Fitting a minibinder to a SocA-like Panacea domain

How can a binder cover exposed hydrophobic side chains while satisfying the charged and polar groups among them? That is the problem posed by this site on an antitoxin SocA-like Panacea domain-containing protein from Spirochaetota. Every structure here is predicted, and every statement about binding is inferred from those structures, never measured.

Target sequence: MYSALTIANKIIELSQNEGRVITHLKLQKILYFSQGWYLALTGNPLFSDEIVAFKYGPVIKSIYEIFRIFGSKNITKIAESTEQVENKDNEFINKIWNLYKNHDAISLSNISHIKNGPWDVTNINDIITTDIIQNYFTGKLNAN

Starting binder, 89 residues: LTEKEDKRLLDAMRYIIASDIQRNPGNKEIREKFEKIDKRYKDGEITLSETVKELQALAAENNEVMKEEHERKEKEIMKKYDREIGGEN

Backbone model:
């Protein structure tokens, strides 16, 4: 189980390796979806940091504090992290990035607001629990 | 990911992307393109993988149609977070 910053840095590096850009809000949403799918596929969280239901969607406060300096502009620097990500988890993060990379932050935010989804059922300013996230994404994985 | 898990994730993504475009089409042309992709998939003319790729491309096109609105909203959201999260200290 990693810090959210470790995963954020991997996502930013993936965008940079493809000559793409990523905003802070888009990063927040891709982190949220990464956690949800990892919980559904493995039963364990990808990162330990809490996700909070803010008015405009799920937010990881620890990540917000680090990247707020960019506002709505593209992130141009990663923060320092010493954790190593195992190859299997790097493959997972790359898969999630490829599934979401063509969506802008607002579209991802809209997706995170789906009726009866984890954000929708959580009171504003409360933690979106890992159980709620896992149950929702497991349901989506199995609904087909 | 196993092949089975990858396919299940891909199908979940198809549903999620399709639902987003259906709810939030930027114009009539986006809606019409979505309906054609959806019909081709349901008729078996394109595979699951091909469908997700086409939906991802349409989602990118939809974002471009709504680019100015989305940039304005994102700027507004980040300003509000700056006040609310920063002001909570």
């Amino acid at each position: 189980m990693y810090s959210a910053l470790t995963i954020a840095n991997k996502i930013i590096e993936l965008s940079q390796n493809e000559g793409r850009v990523i905003t802070h809000l888009k990063l927040q949403k891709i982190l949220y979806f990464s956690q949800g799918w990892y919980l559904a596929l493995t039963g364990n969280p990808l990162f330990s940091d809490e996700i909070v239901a803010f008015k405009y969607g799920p937010v990881i406060k620890s990540i917000y504090e680090i990247f707020r300096i960019f506002g709505s502009k593209n992130i141009t620097k990663i923060a320092e992290s010493t954790e190593q990500v195992e190859n299997k988890d790097n493959e997972f993060i790359n898969k999630i990035w490829n599934l979401y990379k063509n969506h802008d932050a607002i579209s991802l935010s809209n997706i995170s607001h789906i009726k009866n989804g984890p954000w929708d059922v959580t009171n504003i300013n409360d933690i979106i629990t890992t159980d709620i996230i896992q149950n929702y994404f497991t349901g989506k994985l199995n609904a087909n | 990911l196993t092949e089975k898990e990858d396919k299940r994730l891909l199908d979940a993504m198809r549903y999620i992307i399709a639902s987003d475009i259906q709810r939030n089409p930027g114009n009539k042309e986006i809606r019409e393109k979505f309906e054609k992709i959806d019909k081709r998939y349901k008729d078996g003319e394109i595979t699951l993988s091909e469908t997700v790729k086409e939906l991802q491309a349409l989602a990118a096109e939809n974002n471009e149609v709504m680019k100015e609105e989305h940039e304005r909203k994102e700027k507004e959201i980040m300003k509000k977070y700056d006040r609310e999260i920063g002001g909570e200290n």

The binder meets the target through its first and third helices. All substitutions are in the binder, and each variant is compared with the reference, the best design so far, initially the starting one.

Q: Assume serine in place of Thr2, leucine in place of Ala12 and glutamate in place of Asp38. Is binding predicted to drop?

A: Yes, sharply. Positions 2 and 38 have no steady target contact either way. In the first helix, Ala12 packs against target Trp37 and Lys140, whereas leucine meets Trp37 and Leu141. The extra bulk may unsettle the helix.

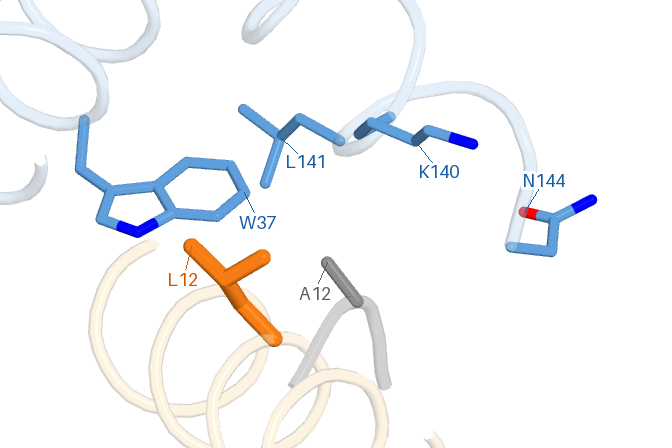
Leucine in place of Ala12 near target Trp37, Lys140 and Leu141, with the old side chain gray, the new orange and target residues blue. In every panel, a dashed line is a polar contact in that particular model; the text follows the consensus of the predictions, so the two can differ.

Q: How does a variant with isoleucine in place of Leu10 and leucine in place of Ala12 compare in affinity?

A: It is predicted to fall far short of the reference. Position 10 loses its faint touch on target Leu99, while Leu12 keeps alanine's partners and adds target Leu141. The contacts explain little, but the recurrence of Leu12 suggests crowding.

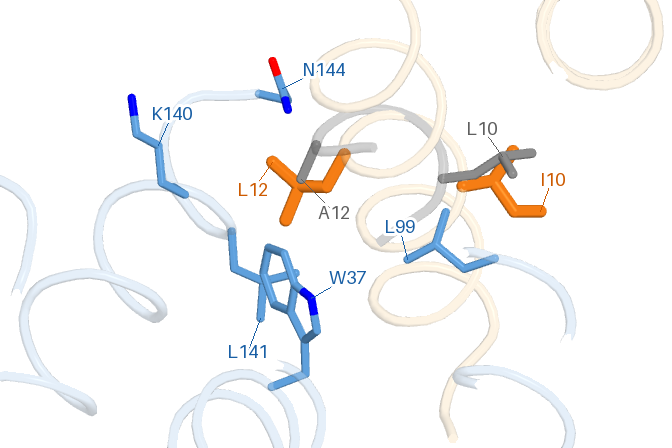
Leucine in place of Ala12 and isoleucine in place of Leu10, with target Trp37, Leu99, Lys140 and Leu141.

Q: Do glutamate in place of Lys73 and aspartate in place of Glu74 weaken the interaction?

A: Yes, the predicted interaction weakens. In the third helix, position 73 still packs against target Ile106. Asp74 keeps the hydrogen bond to target Thr23 and contact with Leu25, but no longer packs on Thr23 or Ile106, probably because it is one carbon shorter.

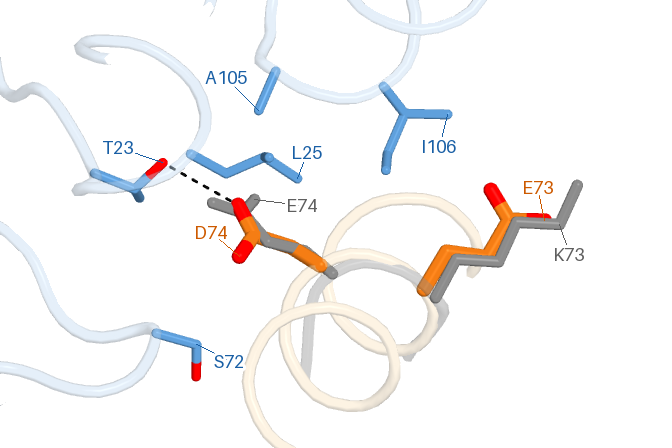
Aspartate in place of Glu74 and glutamate in place of Lys73, with target Thr23, Leu25 and Ile106.

Q: Suppose we put leucine in place of Glu5 and phenylalanine in place of Leu9. Is binding predicted to drop?

A: Yes, it is. Position 5 stays against target Leu41. Leu9 nestles among target Trp37, Lys95, Leu99 and Leu141, and phenylalanine trades Lys95 for Ile96. Hydrophobic side chains suit these surroundings, so the ring's shape may be the trouble.

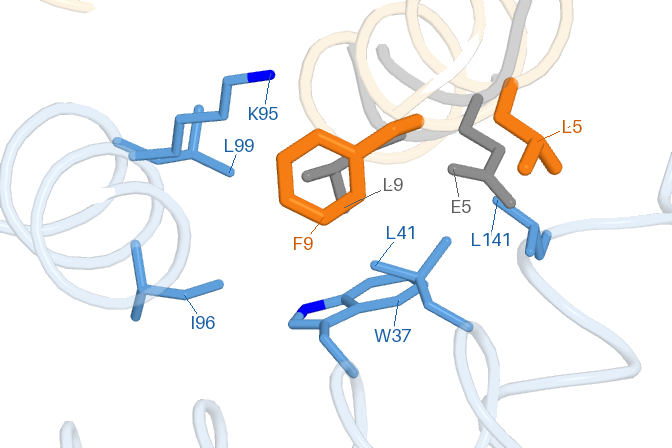
Phenylalanine in place of Leu9 and leucine in place of Glu5, with target Trp37, Leu41, Lys95 and Ile96.

Q: How does affinity compare with glutamate in place of Asp6, leucine in place of Ala12 and asparagine in place of Asp82?

A: It is predicted to be far lower. No reliable binding arrangement emerges, so new contacts cannot be read. In the reference, Asp6 and Asp82 form salt bridges with target Lys95 and Arg68, respectively. Neutral asparagine cannot form such a bridge, which may compound any crowding by Leu12.

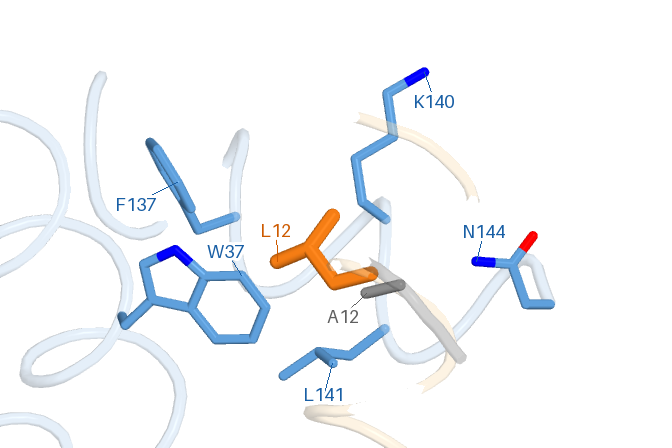
Leucine in place of Ala12, with target Trp37, Lys140 and Leu141.

Q: Do lysine in place of Arg8, methionine in place of Ile16 and glycine in place of Met78 loosen the interaction?

A: Yes, in the prediction they do. Lys8 preserves arginine's contacts, but Met16 keeps only target Trp37, losing Ile111. Glycine gives up all of Met78's packing against target His24, Leu25, Gly71 and Ser72, and also tends to destabilize helices.

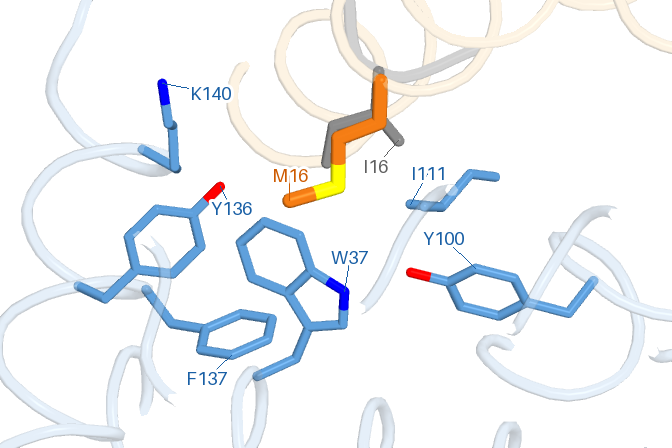
Methionine in place of Ile16, with target Trp37 and Ile111.

Q: Assume tyrosine in place of Ile16, histidine in place of Asn24 and serine in place of Met78. Is binding expected to drop?

A: Yes, by a wide margin. Tyr16 adds packing on target Lys140 and a hydrogen bond to Tyr136, and binder His24 settles against target Asn110. However, Ser78 reaches only target Ser72, and the salt bridge to target Arg68 disappears. Those losses may outweigh the gains.

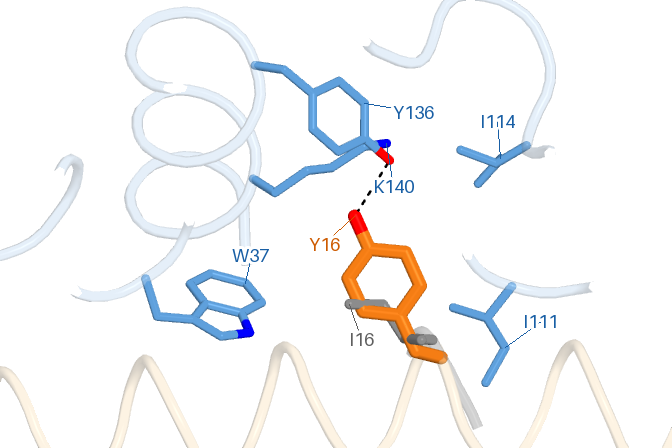
Tyrosine in place of Ile16, with target Trp37, Ile111, Tyr136 and Lys140.

Q: Where does a variant with leucine in place of Ala12, arginine in place of Lys73 and asparagine in place of Asp82 stand?

A: Its predicted affinity is far below the reference's. Its placement is too uncertain to show whether Arg73 keeps lysine's contact with target Ile106. Leu12 and Asn82 again occur together, so their effects cannot be separated.

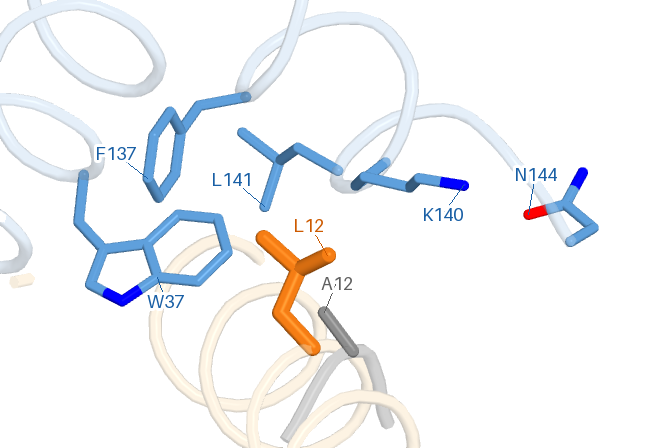
Leucine in place of Ala12, beside target Trp37, Phe137 and Lys140.

Q: Do histidine in place of Ile17 and tyrosine in place of His70 weaken the interaction?

A: No, the predicted interaction is essentially unaffected. His17 still packs on target His103 and adds hydrogen bonds to it and to the Leu99 backbone. Tyr70 keeps the packing on target Asp104 and Ile106, but hydrogen bonds to Ser107 instead of Asp104. Other hydrogen bonds come and go, perhaps evening out. The reference stays.

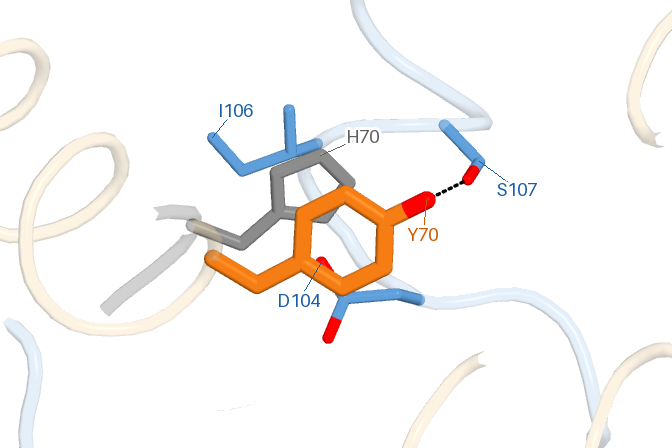
Tyrosine in place of His70, with target Asp104, Ile106 and Ser107.

Q: Imagine tryptophan in place of Asp20 and leucine in place of Asn24. Is binding predicted to drop?

A: Yes, it falls. Trp20 keeps aspartate's contact with target Ile111 and adds Ser107, but binder Ile16 loses Ile111, suggesting that the large ring displaces its neighbor. Leu24 lacks even asparagine's faint touch on target Asn110.

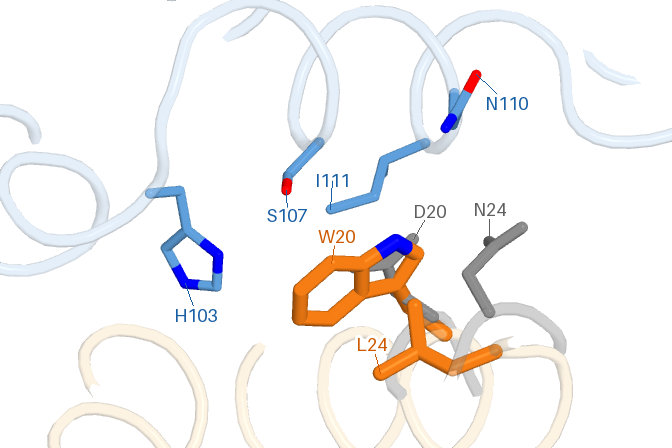
Tryptophan in place of Asp20 and leucine in place of Asn24, with target Ser107, Asn110 and Ile111.

Q: How do methionine in place of Leu9 and tyrosine in place of Met78 fare against the reference?

A: They fall short in predicted affinity. Met9 retains target Trp37 and Leu99 but loses Lys95 and Leu141. Tyr78 hydrogen bonds to target His24 and trades Leu25 for Tyr64, while binder Tyr81 loses its packing on that tyrosine. The new ring may be competing for space.

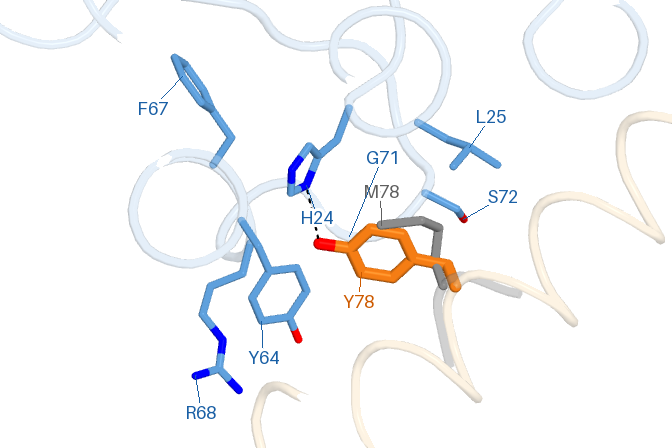
Tyrosine in place of Met78, with target His24, Leu25 and Tyr64.

Q: Do glycine in place of Leu10, lysine in place of Glu74 and aspartate in place of Glu88 weaken the interaction?

A: Yes, the modelled interaction weakens greatly. Lys74 gains a salt bridge to target Asp104 but abandons Thr23 and Leu25. The shorter Asp88 loses the bridge to target Lys61. Gly10 only grazes the target and may make the first helix less stable.

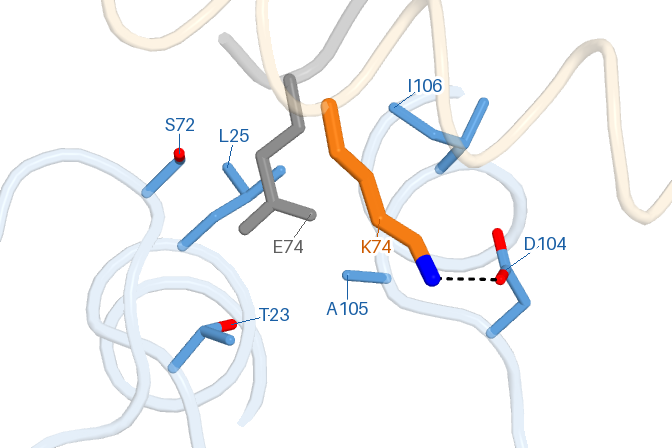
Lysine in place of Glu74, with target Thr23, Leu25 and Asp104.

Q: Assume isoleucine in place of Leu9, valine in place of Ile16 and alanine in place of Met78. Is binding predicted to drop?

A: Yes, steeply. Ile9 exchanges all of leucine's partners for target Leu41, Val16 loses target Trp37, and Ala78 loses target His24 and Leu25. Thinner packing along both helices is the likely cause.

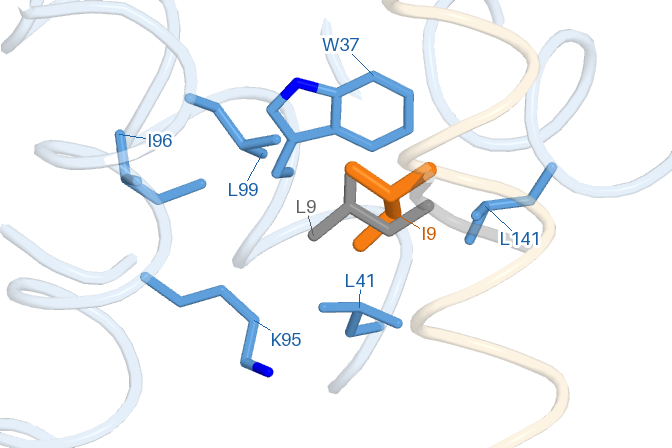
Isoleucine in place of Leu9, with target Trp37, Leu41 and Leu99.

Q: How does affinity compare with tyrosine in place of Leu1, lysine in place of Glu5 and lysine in place of Met78?

A: It is predicted to be lower. At the binder's tip, Tyr1 loses target Leu41 and Lys95, while Lys5 keeps Leu41. Lys78 retains methionine's partners and hydrogen bonds to target Tyr64, though a positive charge in this partly hydrophobic spot may be costly.

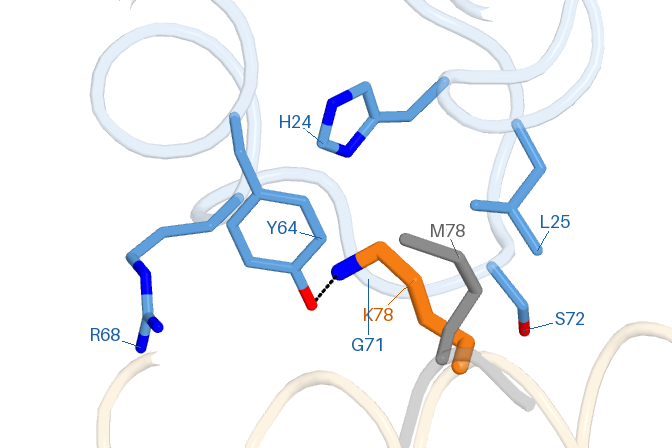
Lysine in place of Met78, with target His24, Leu25, Tyr64 and Arg68.

Q: Do glutamine in place of Arg14 and histidine in place of Asn24 weaken the interaction?

A: No, the predicted interaction tightens, and this variant becomes the reference. Arg14 has no steady partner, whereas neutral Gln14 packs on target Leu99. Binder His24 turns a faint touch on target Asn110 into packing. The first helix seems to reseat: Met13 gains target Trp37 and Ile16 gains Lys140, while Leu1 and Glu5 leave target Leu41. Either substitution, or both, could be responsible.

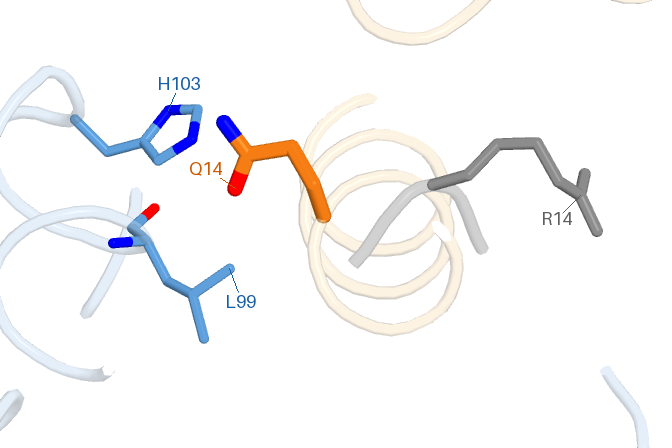
Glutamine in place of Arg14 near target Leu99 and His103, with the old binder laid onto the new pose.

Q: Now assume asparagine in place of His24 and glutamate in place of Ser49. Is binding predicted to drop?

A: Yes, heavily. Asn24 only brushes target Asn110, while binder Met13 and Gln14 lose target Trp37 and Leu99, respectively. Position 49 has no steady target contact either way, so histidine probably helps seat the first helix, although Glu49 could act indirectly.

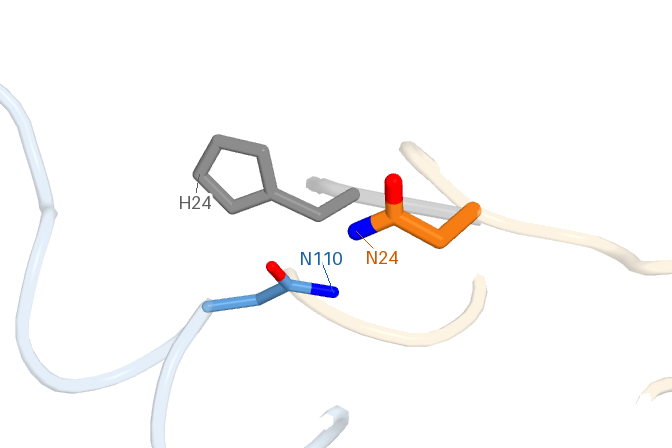
Asparagine in place of binder His24, with target Asn110.

Q: How does a variant with tryptophan in place of Leu9 and methionine in place of Glu74 compare?

A: It is predicted to fall well short. Leu9 now rests on target Leu41, and tryptophan adds Lys95. Met74 still packs on target Thr23 and Leu25, but loses Ile106 and the hydrogen bond to Thr23, for which it has no good substitute for glutamate's oxygens.

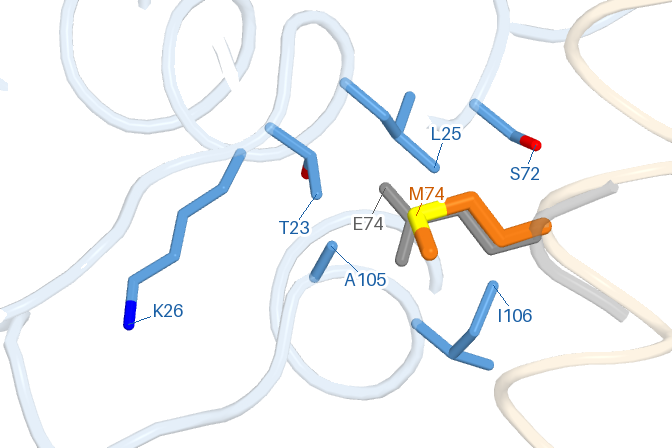
Methionine in place of Glu74, with target Thr23, Leu25 and Ile106.

Q: Do isoleucine in place of Leu9 and leucine in place of Ile17 loosen the interaction?

A: Yes, the computed interaction is weaker. Leu17 keeps isoleucine's contacts with target Leu99 and Tyr100 and adds His103, but Ile9 only grazes target Leu41. Branching nearer the backbone may shorten its reach.

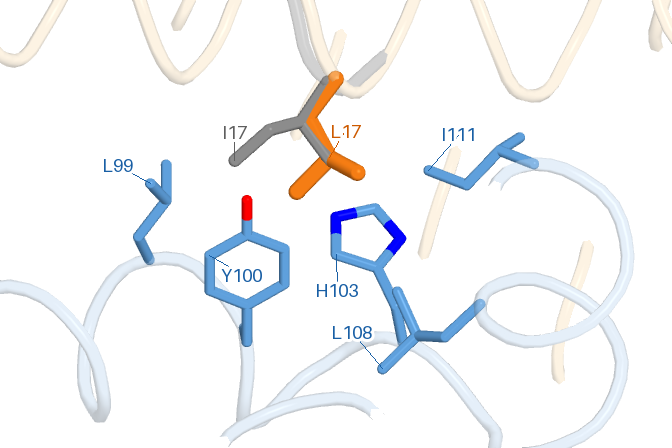
Leucine in place of Ile17, with target Leu99, Tyr100 and His103.

Q: Assume glutamate in place of Lys4, leucine in place of Ala18 and serine in place of Pro25. Is binding predicted to drop?

A: No, it is predicted to rise, making this the reference. Of the three, only Leu18 meets the target, brushing His103. Elsewhere, binder Arg8 and Tyr15 gain target Asn144, and binder His24 gains target Ile114, though some other contacts lapse. The benefit may be indirect, and no single substitution can claim it.

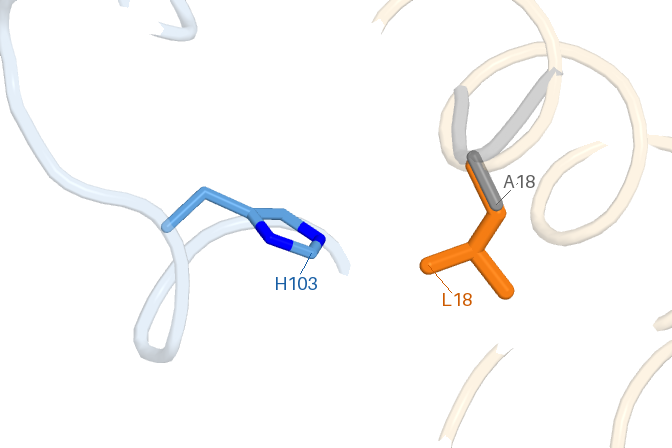
Leucine in place of Ala18, with target His103.

That variant is the best overall, predicted to bind far better than the start, with a confidently modelled interface. It carries Glu4, Gln14, Leu18, His24 and Ser25.

Final binder: LTEEEDKRLLDAMQYIILSDIQRHSGNKEIREKFEKIDKRYKDGEITLSETVKELQALAAENNEVMKEEHERKEKEIMKKYDREIGGEN

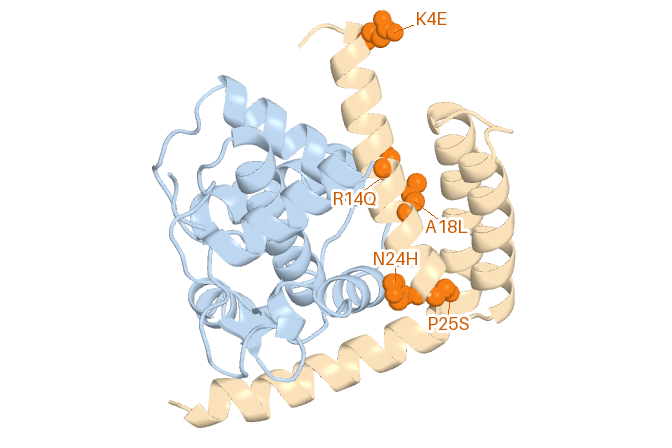
The final complex, with the target pale blue, the binder pale orange and side chains that differ from the start as orange spheres.

What does this target want? Along the first helix, the predictions favor medium-sized hydrophobic side chains: Leu9 on target Leu41, and Met13, Ile16 and Ile17 over target Trp37, Leu99 and Tyr100. They also favor a small residue at 12, glutamine at 14 and histidine at 24, with binder Asp6 and Asp20 pairing with target Lys95 and Lys140.

Along the third helix, they favor Glu74 reaching target Thr23, Met78 against target His24 and Leu25, Tyr81 and Ile85 on the target's strand residue Val59 and its surroundings, and Asp82 pairing with target Arg68. They count against leucine at 12, tryptophan at 20, and the replacements tried at 9, 16, 74, 78 and 82. Since every variant combines substitutions, these preferences remain inferences, and a new contact alone is a poor guide to predicted affinity.